Substitutions in a minibinder against RuvA

The target is the Holliday junction branch migration complex subunit RuvA, from Mucispirillum.

Target sequence: MIYKIKGVILEKDTNMIVVDTGGIAYEAVCSLATYSSVGSLGEICELYTYMAVREDGIYLYGFATKEEKRLFLMLISVSSIGPKMAVKILGGIGCESLIAAISSSDHQMLSTIPGIGKKTAERIVVELKDKFENQQVVYAPQDIREEVVGALVNLGYKVPESRKAVEKCSPNDDFETVLKNALQFLSGKK

Starting binder: GPSEREKALRRIAAVAHLAHLVRNYSEEEVRAKVRKHRDYYKRVFGSGSLAEFIVETQFERKR

Predicted starting complex, target first:
Amino acid sequence: MIYKIKGVILEKDTNMIVVDTGGIAYEAVCSLATYSSVGSLGEICELYTYMAVREDGIYLYGFATKEEKRLFLMLISVSSIGPKMAVKILGGIGCESLIAAISSSDHQMLSTIPGIGKKTAERIVVELKDKFENQQVVYAPQDIREEVVGALVNLGYKVPESRKAVEKCSPNDDFETVLKNALQFLSGKK
Amino acid sequence: GPSEREKALRRIAAVAHLAHLVRNYSEEEVRAKVRKHRDYYKRVFGSGSLAEFIVETQFERKR
């Protein structure tokens, strides 16, 4: 069982990376997000792996994080989802939004991913929702301003600046108003 | 219909998804994806323009 590989990036092609481990070079199929995160040719990368054994060969799938691999394994446990589809899903939505969409039964968001139809999106939600609900730290704030702080953190802002950005907003304002005003505040700080 | 908790989670997920797109796709690609799924973002956010506003703000931040 190949658990993890570490080595020099020899090749990067559409959704595939070749990693030279100092005697063996492995070809690993990766999501677009992993492909984007691992660096350039000649740099060292580390990939968690999954080996799929098929009649026509052995295929290695690579992941930048353990969480991405864990979600991959959950996705392929759904009967209509194979490894290639699971990689496409992870590249198309991201790990945090995948968990939240499943937890909120938002199959419509899942069907925005190319190749994912309504039936497949519904099956993902049905089969995986309880696994995420019991294990997840997905937070749904009661106050709209706290919800917007969470959204700002998801966009990459730090908590202190996010709290300042919503401080002047009414708790009765809607999500759009609070988020727009907060983003305008944060962009105007320059 | 969905609970208030589910609605909040859907908004959180949609923002995280937009952040993911901005990190992994070009501005042209992200704007095309947002336009293609405009009705979804309108239902989740209550507005037809918020997703585009987020995308514009985030690409300006990257420049």
């Amino acid at each position: 069982m190949i658990y993890k590989i570490k080595g020099v990036i020899l090749e990067k092609d559409t959704n595939m990376i070749v990693v030279d481990t100092g005697g063996i070079a492995y070809e690993a199929v990766c999501s677009l997000a992993t492909y984007s995160s691992v660096g350039s040719l000649g740099e060292i990368c580390e990939l968690y792996t999954y080996m799929a054994v098929r009649e026509d060969g052995i295929y290695l799938y690579g992941f930048a994080t353990k969480e991405e691999k864990r979600l991959f394994l959950m996705l392929i446990s759904v009967s209509s989802i194979g490894p290639k589809m699971a990689v496409k899903i992870l590249g198309g939505i991201g790990c945090e939004s995948l968990i939240a969409a499943i937890s909120s039964s938002d199959h419509q968001m899942l069907s925005t991913i190319p190749g994912i139809g309504k039936k497949t999106a519904e099956r993902i939600v049905v089969e995986l929702k309880d696994k995420f609900e019991n294990q997840q730290v997905v937070y749904a704030p009661q106050d709209i301003r706290e919800e917007v702080v969470g959204a700002l953190v998801n966009l990459g802002y730090k908590v202190p600046e996010s709290r300042k950005a919503v401080e002047k907003c009414s708790p009765n304002d809607d999500f759009e108003t609070v988020l727009k005003n907060a983003l305008q505040f944060l962009s105007g700080k320059k | 219909g969905p609970s208030e908790r589910e609605k909040a989670l859907r908004r959180i997920a949609a923002v995280a998804h937009l952040a993911h797109l901005v990190r992994n796709y070009s501005e042209e690609e992200v704007r095309a994806k947002v336009r293609k799924h405009r009705d979804y973002y309108k239902r989740v956010f209550g507005s037809g323009s918020l997703a585009e506003f987020i995308v514009e703000t985030q690409f300006e931040r990257k420049r």

Every structure and outcome described here is a computed prediction, and none has been checked by experiment.

1. His37 to Asn, in the binder's second helix, scores level with the starting design, which remains the working design. Histidine and asparagine both rest against the target's Thr112, so a smaller polar side chain seems able to do the same job.

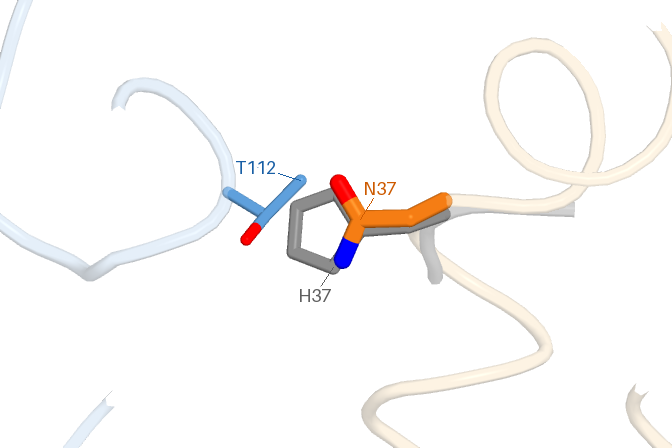
His37 to Asn beside the target's Thr112, with the old side chain in gray, the new one in orange and target residues in blue. In every panel, a dashed line is a polar contact in that particular model; the text goes by what most predictions agree on, which may be fewer bonds.

2. Glu6 to Leu with Val15 to Leu, both in the first helix, scores below the working design. Leu6 still touches the target's Ser104 but cannot make the glutamate's salt bridge to Lys129. Leu15 stays in the hydrophobic patch at the target's Ala151 and Phe175, exchanging Leu155 for Leu179. Either the lost charge pair or the altered fit could be responsible, and neither substitution is kept.

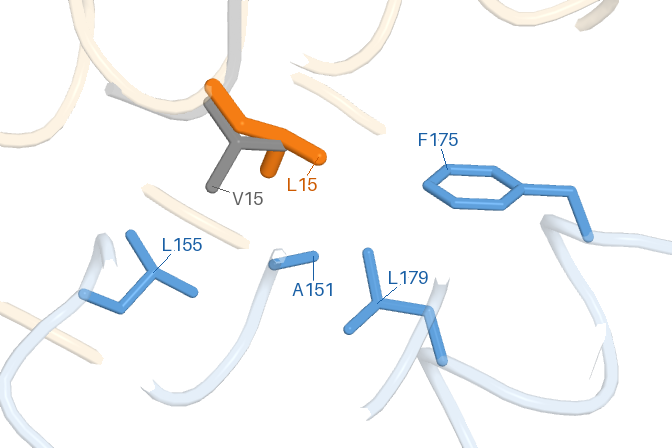
Val15 to Leu among the target's Ala151, Leu155, Phe175 and Leu179.

3. With Phe53 to Pro and Thr57 to Met in the third helix, the mutant scores far below the working design. Phe53 lay against the target's Lys180, Leu183 and Gln184, while Thr57 only grazed Leu183. The mutant cannot be placed reliably on the target, so there are no new contacts to read. Proline is the likelier culprit, since it removes the ring and interrupts helical hydrogen bonding, but the methionine is not tested separately.

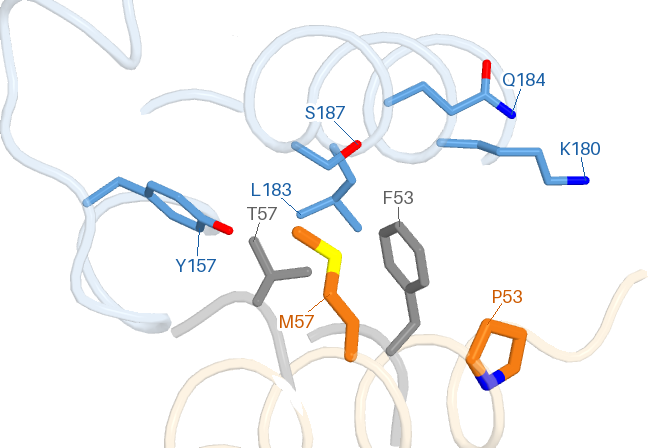
Phe53 to Pro and Thr57 to Met near the target's Lys180, Leu183 and Gln184.

4. Ala16 to Lys, in the first helix, scores below the working design. The alanine sat against the target's Ser97 and Asn154. Lysine keeps Asn154 and gains a salt bridge to Glu96, but Ser97 is lost, as are the contacts of the binder's Leu9 with target Ser104 and of its His20 with target Gly94. A long side chain here probably disturbs the seating of the helix by more than the salt bridge repays.

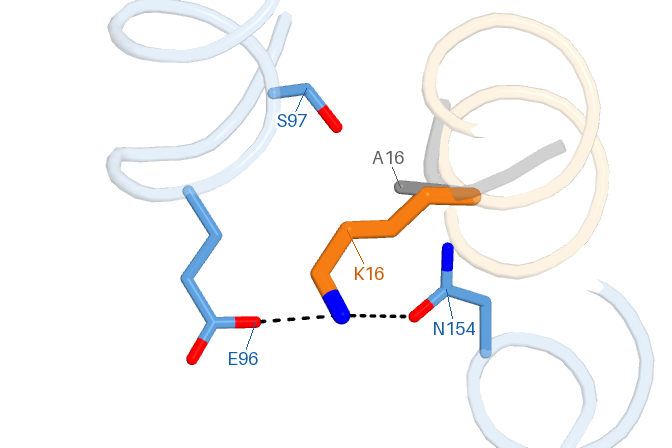
Ala16 to Lys with the target's Glu96, Ser97 and Asn154.

5. His17 to Arg together with His20 to Phe, in the first helix, scores above the working design and replaces it. Arg17 preserves the hydrogen bond to the target's Gly92 backbone and the packing against Ile93 and Met109, and adds a hydrogen bond to Thr112. Phe20 gives up a hydrogen bond to the target's Gly91 backbone but spreads over Ala33 and the stretch from Gly91 to Gly94, where glycines leave a surface that should suit a flat ring. The binder's Tyr25 now bonds to target Gly91 instead. Both substitutions look useful, though their shares cannot be separated.

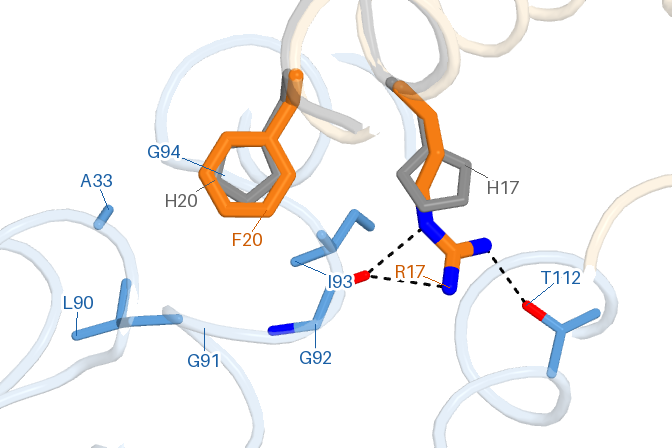
His17 to Arg and His20 to Phe against the target's Ala33, Gly91 to Gly94 and Thr112.

6. Ile12 to Lys, again in the first helix, scores above the working design and is carried forward with Arg17 and Phe20. Isoleucine touched the target's Pro141 and Glu147, and its backbone bonded to Asn154. Lysine instead lies against Tyr139. Elsewhere the binder's Ala16, Asn24 and Ser49 pick up contacts with the target's Glu96, Ala33 and Glu176 respectively, while Leu9 and Ala16 each lose one. A flexible, charged side chain may suit these partly acidic surroundings, but it makes no salt bridge, and the contacts do not clearly explain the gain.

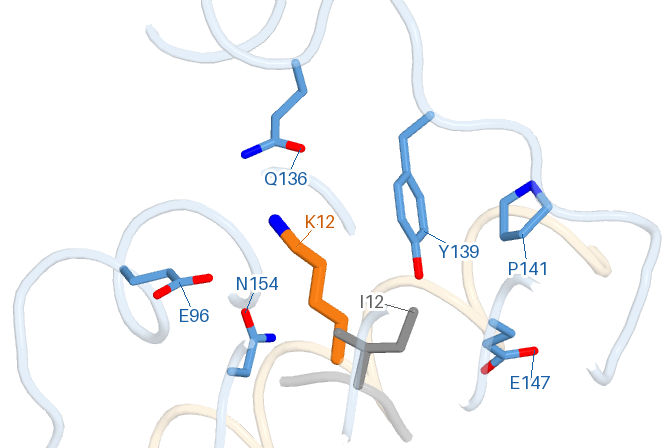
Ile12 to Lys near the target's Tyr139, Pro141, Glu147 and Asn154.

7. The mutant combining Arg43 to Thr in the second helix and Arg61 to Val in the third scores below the working design. Arg43 hydrogen-bonded to the target's Gln108, whereas threonine finds no lasting partner. Arg61 bonded to the target backbone at Leu155 and Gly156 and lay along Tyr157, which valine merely brushes. Both replacements seem too short to make the arginines' polar contacts.

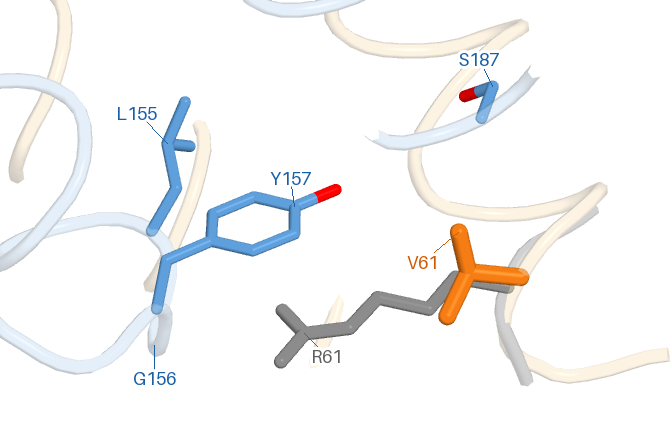
Arg61 to Val by the target's Leu155, Gly156 and Tyr157.

8. Arg5 to Leu in the first helix, paired with Arg61 to Gln, scores below the working design. Leu5 trades a hydrogen bond to the target's Tyr139 backbone for packing against Ala140. Gln61 touches and hydrogen-bonds to the target's Tyr157 but misses the backbone of Leu155 and Gly156. Both replacements of Arg61 lose those bonds, which suggests they matter, although each comes with a second substitution.

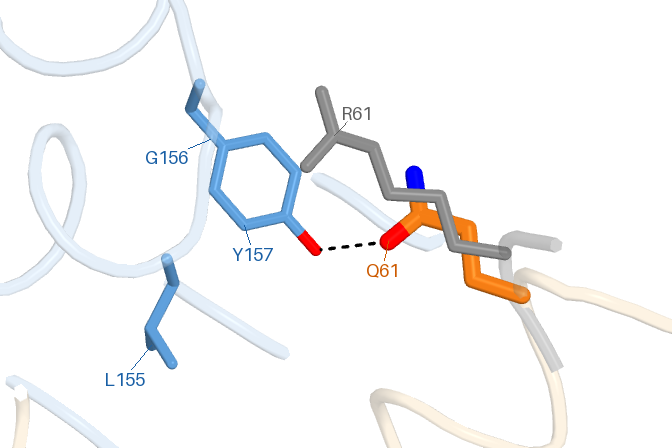
Arg61 to Gln with the target's Leu155, Gly156 and Tyr157.

9. On its own, Arg10 to Glu in the first helix scores far below the working design. The arginine donated hydrogen bonds to the target backbone at Ser104 and Ser105 and lay against Asp106. Glutamate retains only a contact with Ser104, and the binder's Leu9, Ala13 and Arg17 each lose an interaction too. A carboxylate cannot donate to backbone carbonyls and is probably repelled by the target's Asp106, which would loosen this whole stretch of helix.

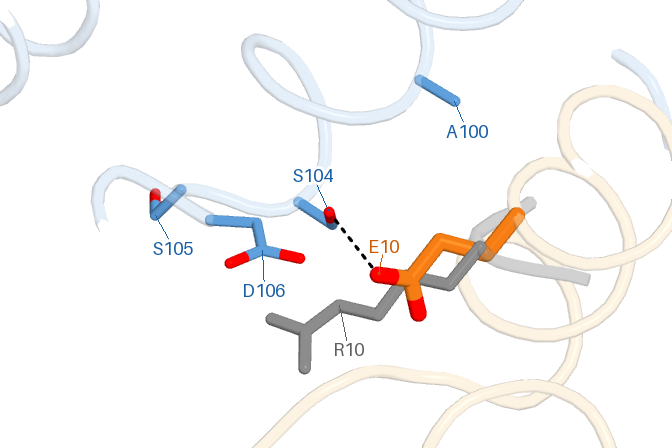
Arg10 to Glu facing the target's Ser104, Ser105 and Asp106.

10. Glu6 to Val, with Leu50 to Tyr in the third helix, scores far below the working design. Residue 6 is now only marginally in contact, whether glutamate or valine. Leu50 fitted against the target's Phe175, Glu176 and Leu179, whereas tyrosine touches Glu176 and Lys180, leaving both hydrophobic partners. The binder's Ser47 and Ser49 also lose their hydrogen bonds to the target. The visible damage centres on residue 50, but the valine may contribute.

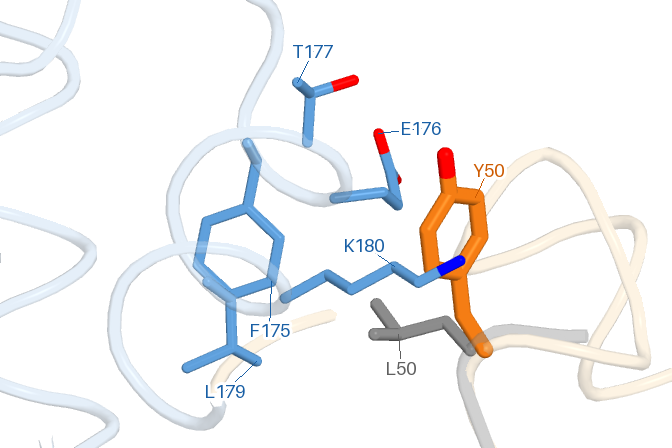
Leu50 to Tyr among the target's Phe175, Glu176, Leu179 and Lys180.

11. Arg17 to Tyr plus Tyr40 to Glu, in the first and second helices, scores far below the working design. The binder shifts on the target, and Tyr17 holds none of the arginine's contacts. Tyr40 had hydrogen-bonded to the target's Asp106 and covered Gln108, Met109 and Thr112, while Glu40 only skims Glu96. The binder's Arg10 also loses its hold on target Ser104 and Asp106. Removing two neighbouring anchors and bringing a negative charge toward that aspartate plausibly dislodges the binder.

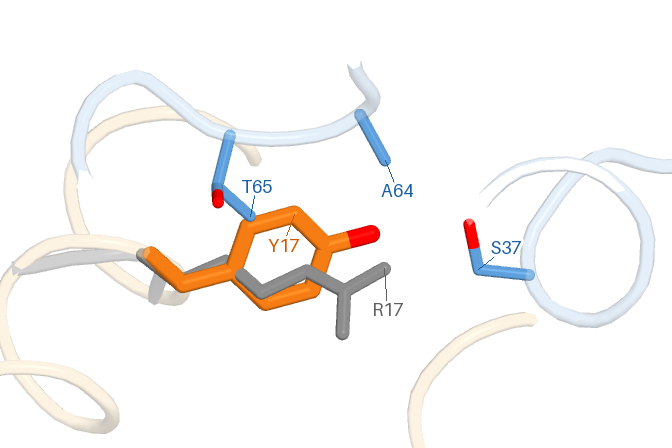
Arg17 to Tyr, with the old binder laid onto the new pose, near the target's Ser37, Ala64 and Thr65.

12. When Ala16 to Ser accompanies Arg17 to Tyr, the mutant scores below the working design. Ser16 gains a hydrogen bond to the target's Asn154 but stops packing against Ser97. Tyr17 still lies on the target's Ile93 and Met109, and its backbone bonds to Ser97, yet the arginine's bonds to Gly92 and Thr112 are gone. Packing alone may therefore be insufficient here. The smaller drop than in the previous mutant hints that Tyr40 to Glu did some of the harm there.

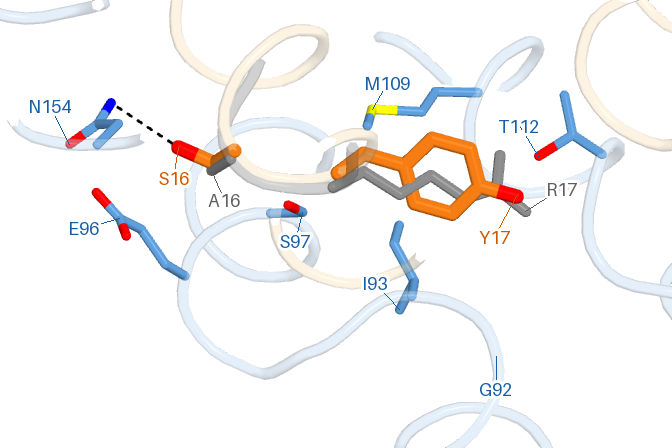
Ala16 to Ser and Arg17 to Tyr with the target's Gly92, Ile93, Ser97, Met109, Thr112 and Asn154.

13. Asn24 to Phe, at the end of the first helix, combined with His37 to Asn scores about even with the working design and is not retained. Phe24 keeps the target's Ala33 and replaces a hydrogen bond to Ser36 with packing. Asn37 still touches the target's Thr112 but lacks the histidine's bond to its backbone. With smaller gains and losses elsewhere, both positions appear tolerant.

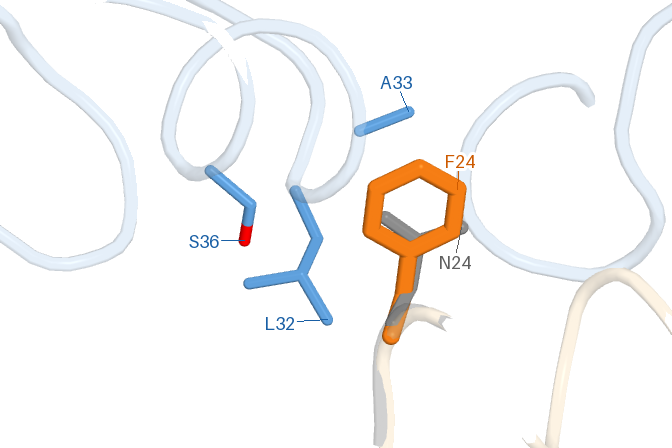
Asn24 to Phe beside the target's Leu32, Ala33 and Ser36.

14. Ala13 to Gln in the first helix and Ile54 to Thr in the third together score far below the working design. Ala13 nestled among the target's Ala100, Ala101 and Met109, of which glutamine keeps only Ala100. The binder's Leu9 and Arg10 lose contacts around target Ser104, as though the larger side chain props the helix away. Thr54 keeps the target's Leu155 and swaps Leu179 for Leu183, bringing a hydroxyl into a hydrophobic patch. Either substitution could be costly.

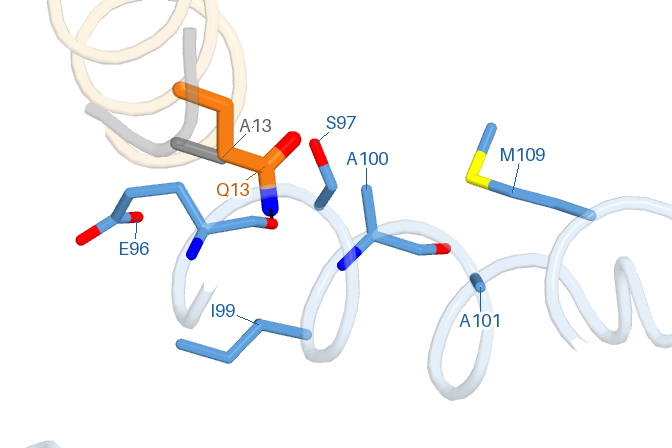
Ala13 to Gln near the target's Ala100, Ala101 and Met109.

15. Leu50 to Phe scores on a par with the working design, which stands. The ring loses the target's Phe175 but keeps Glu176 and Leu179 and adds Lys180. The binder's Ser49 loses both its hydrogen bonds without evident cost. Ring size alone thus seems an unlikely cause of the drop in the Tyr50 mutant, leaving the hydroxyl, the lost contact with target Leu179 or the accompanying Val6 as candidates.

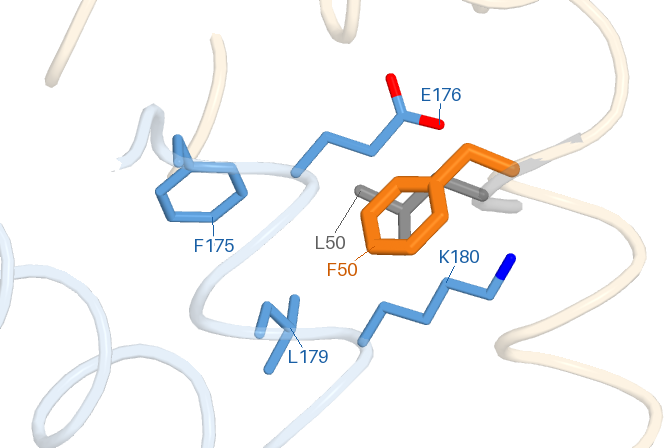
Leu50 to Phe among the target's Phe175, Glu176, Leu179 and Lys180.

16. Ser49 to Tyr, in the third helix, scores neither above nor below the working design and is not adopted. Serine hydrogen-bonded to the target's Glu176 and Lys180, whereas tyrosine bonds only to Glu176, through its own backbone. As the previous mutant suggested, the serine's bonds seem to contribute little.

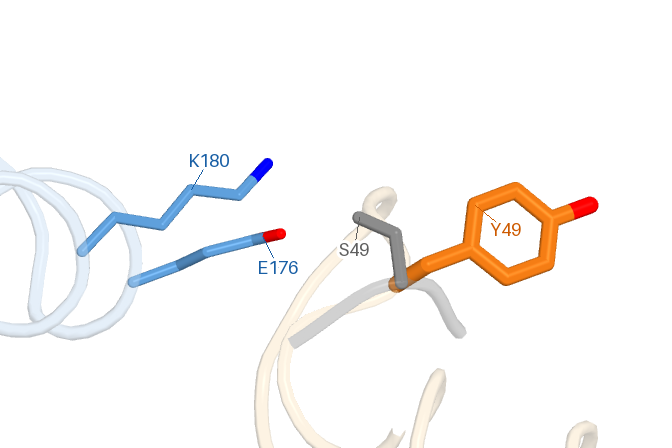
Ser49 to Tyr beside the target's Glu176 and Lys180.

The best design overall is the mutant from the sixth trial, carrying Ile12 to Lys, His17 to Arg and His20 to Phe. It scores far above the start, and its interface is predicted with confidence.

Final binder: GPSEREKALRRKAAVARLAFLVRNYSEEEVRAKVRKHRDYYKRVFGSGSLAEFIVETQFERKR

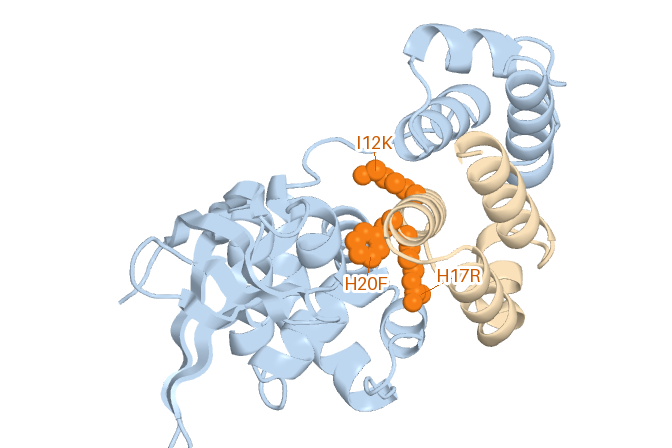
The final complex, with the target in pale blue, the binder in pale orange and the side chains that differ from the start as orange spheres.

The predictions favor a binder whose first helix sits close to the target and presents long hydrogen-bond donors to its backbone. The clearest case is binder Arg10, facing the target's Ser104 to Asp106. Paired substitutions also support Arg17 against target Gly92 and Thr112, Phe20 over the target's glycine-rich stretch, and Arg61 at target Leu155 and Gly156. Binder position 12 does better with lysine than isoleucine, while alanine appears to suit the close approach at 13 and 16. In the second helix, Tyr40 likely supplies both packing and a hydrogen bond at the target's Asp106.

On the target's hydrophobic surface around Leu155, Phe175, Leu179 and Leu183, the predictions favor nonpolar binder side chains: Val15, leucine or phenylalanine at 50, Phe53 and Ile54. Binder positions 24, 37 and 49 appear to allow more freedom. The things to avoid are negative charge near the target's Asp106, bulk at binder positions 13 and 16, polar groups on the hydrophobic patch and proline within the third helix, though of these only glutamate at 10 and lysine at 16 are tested alone.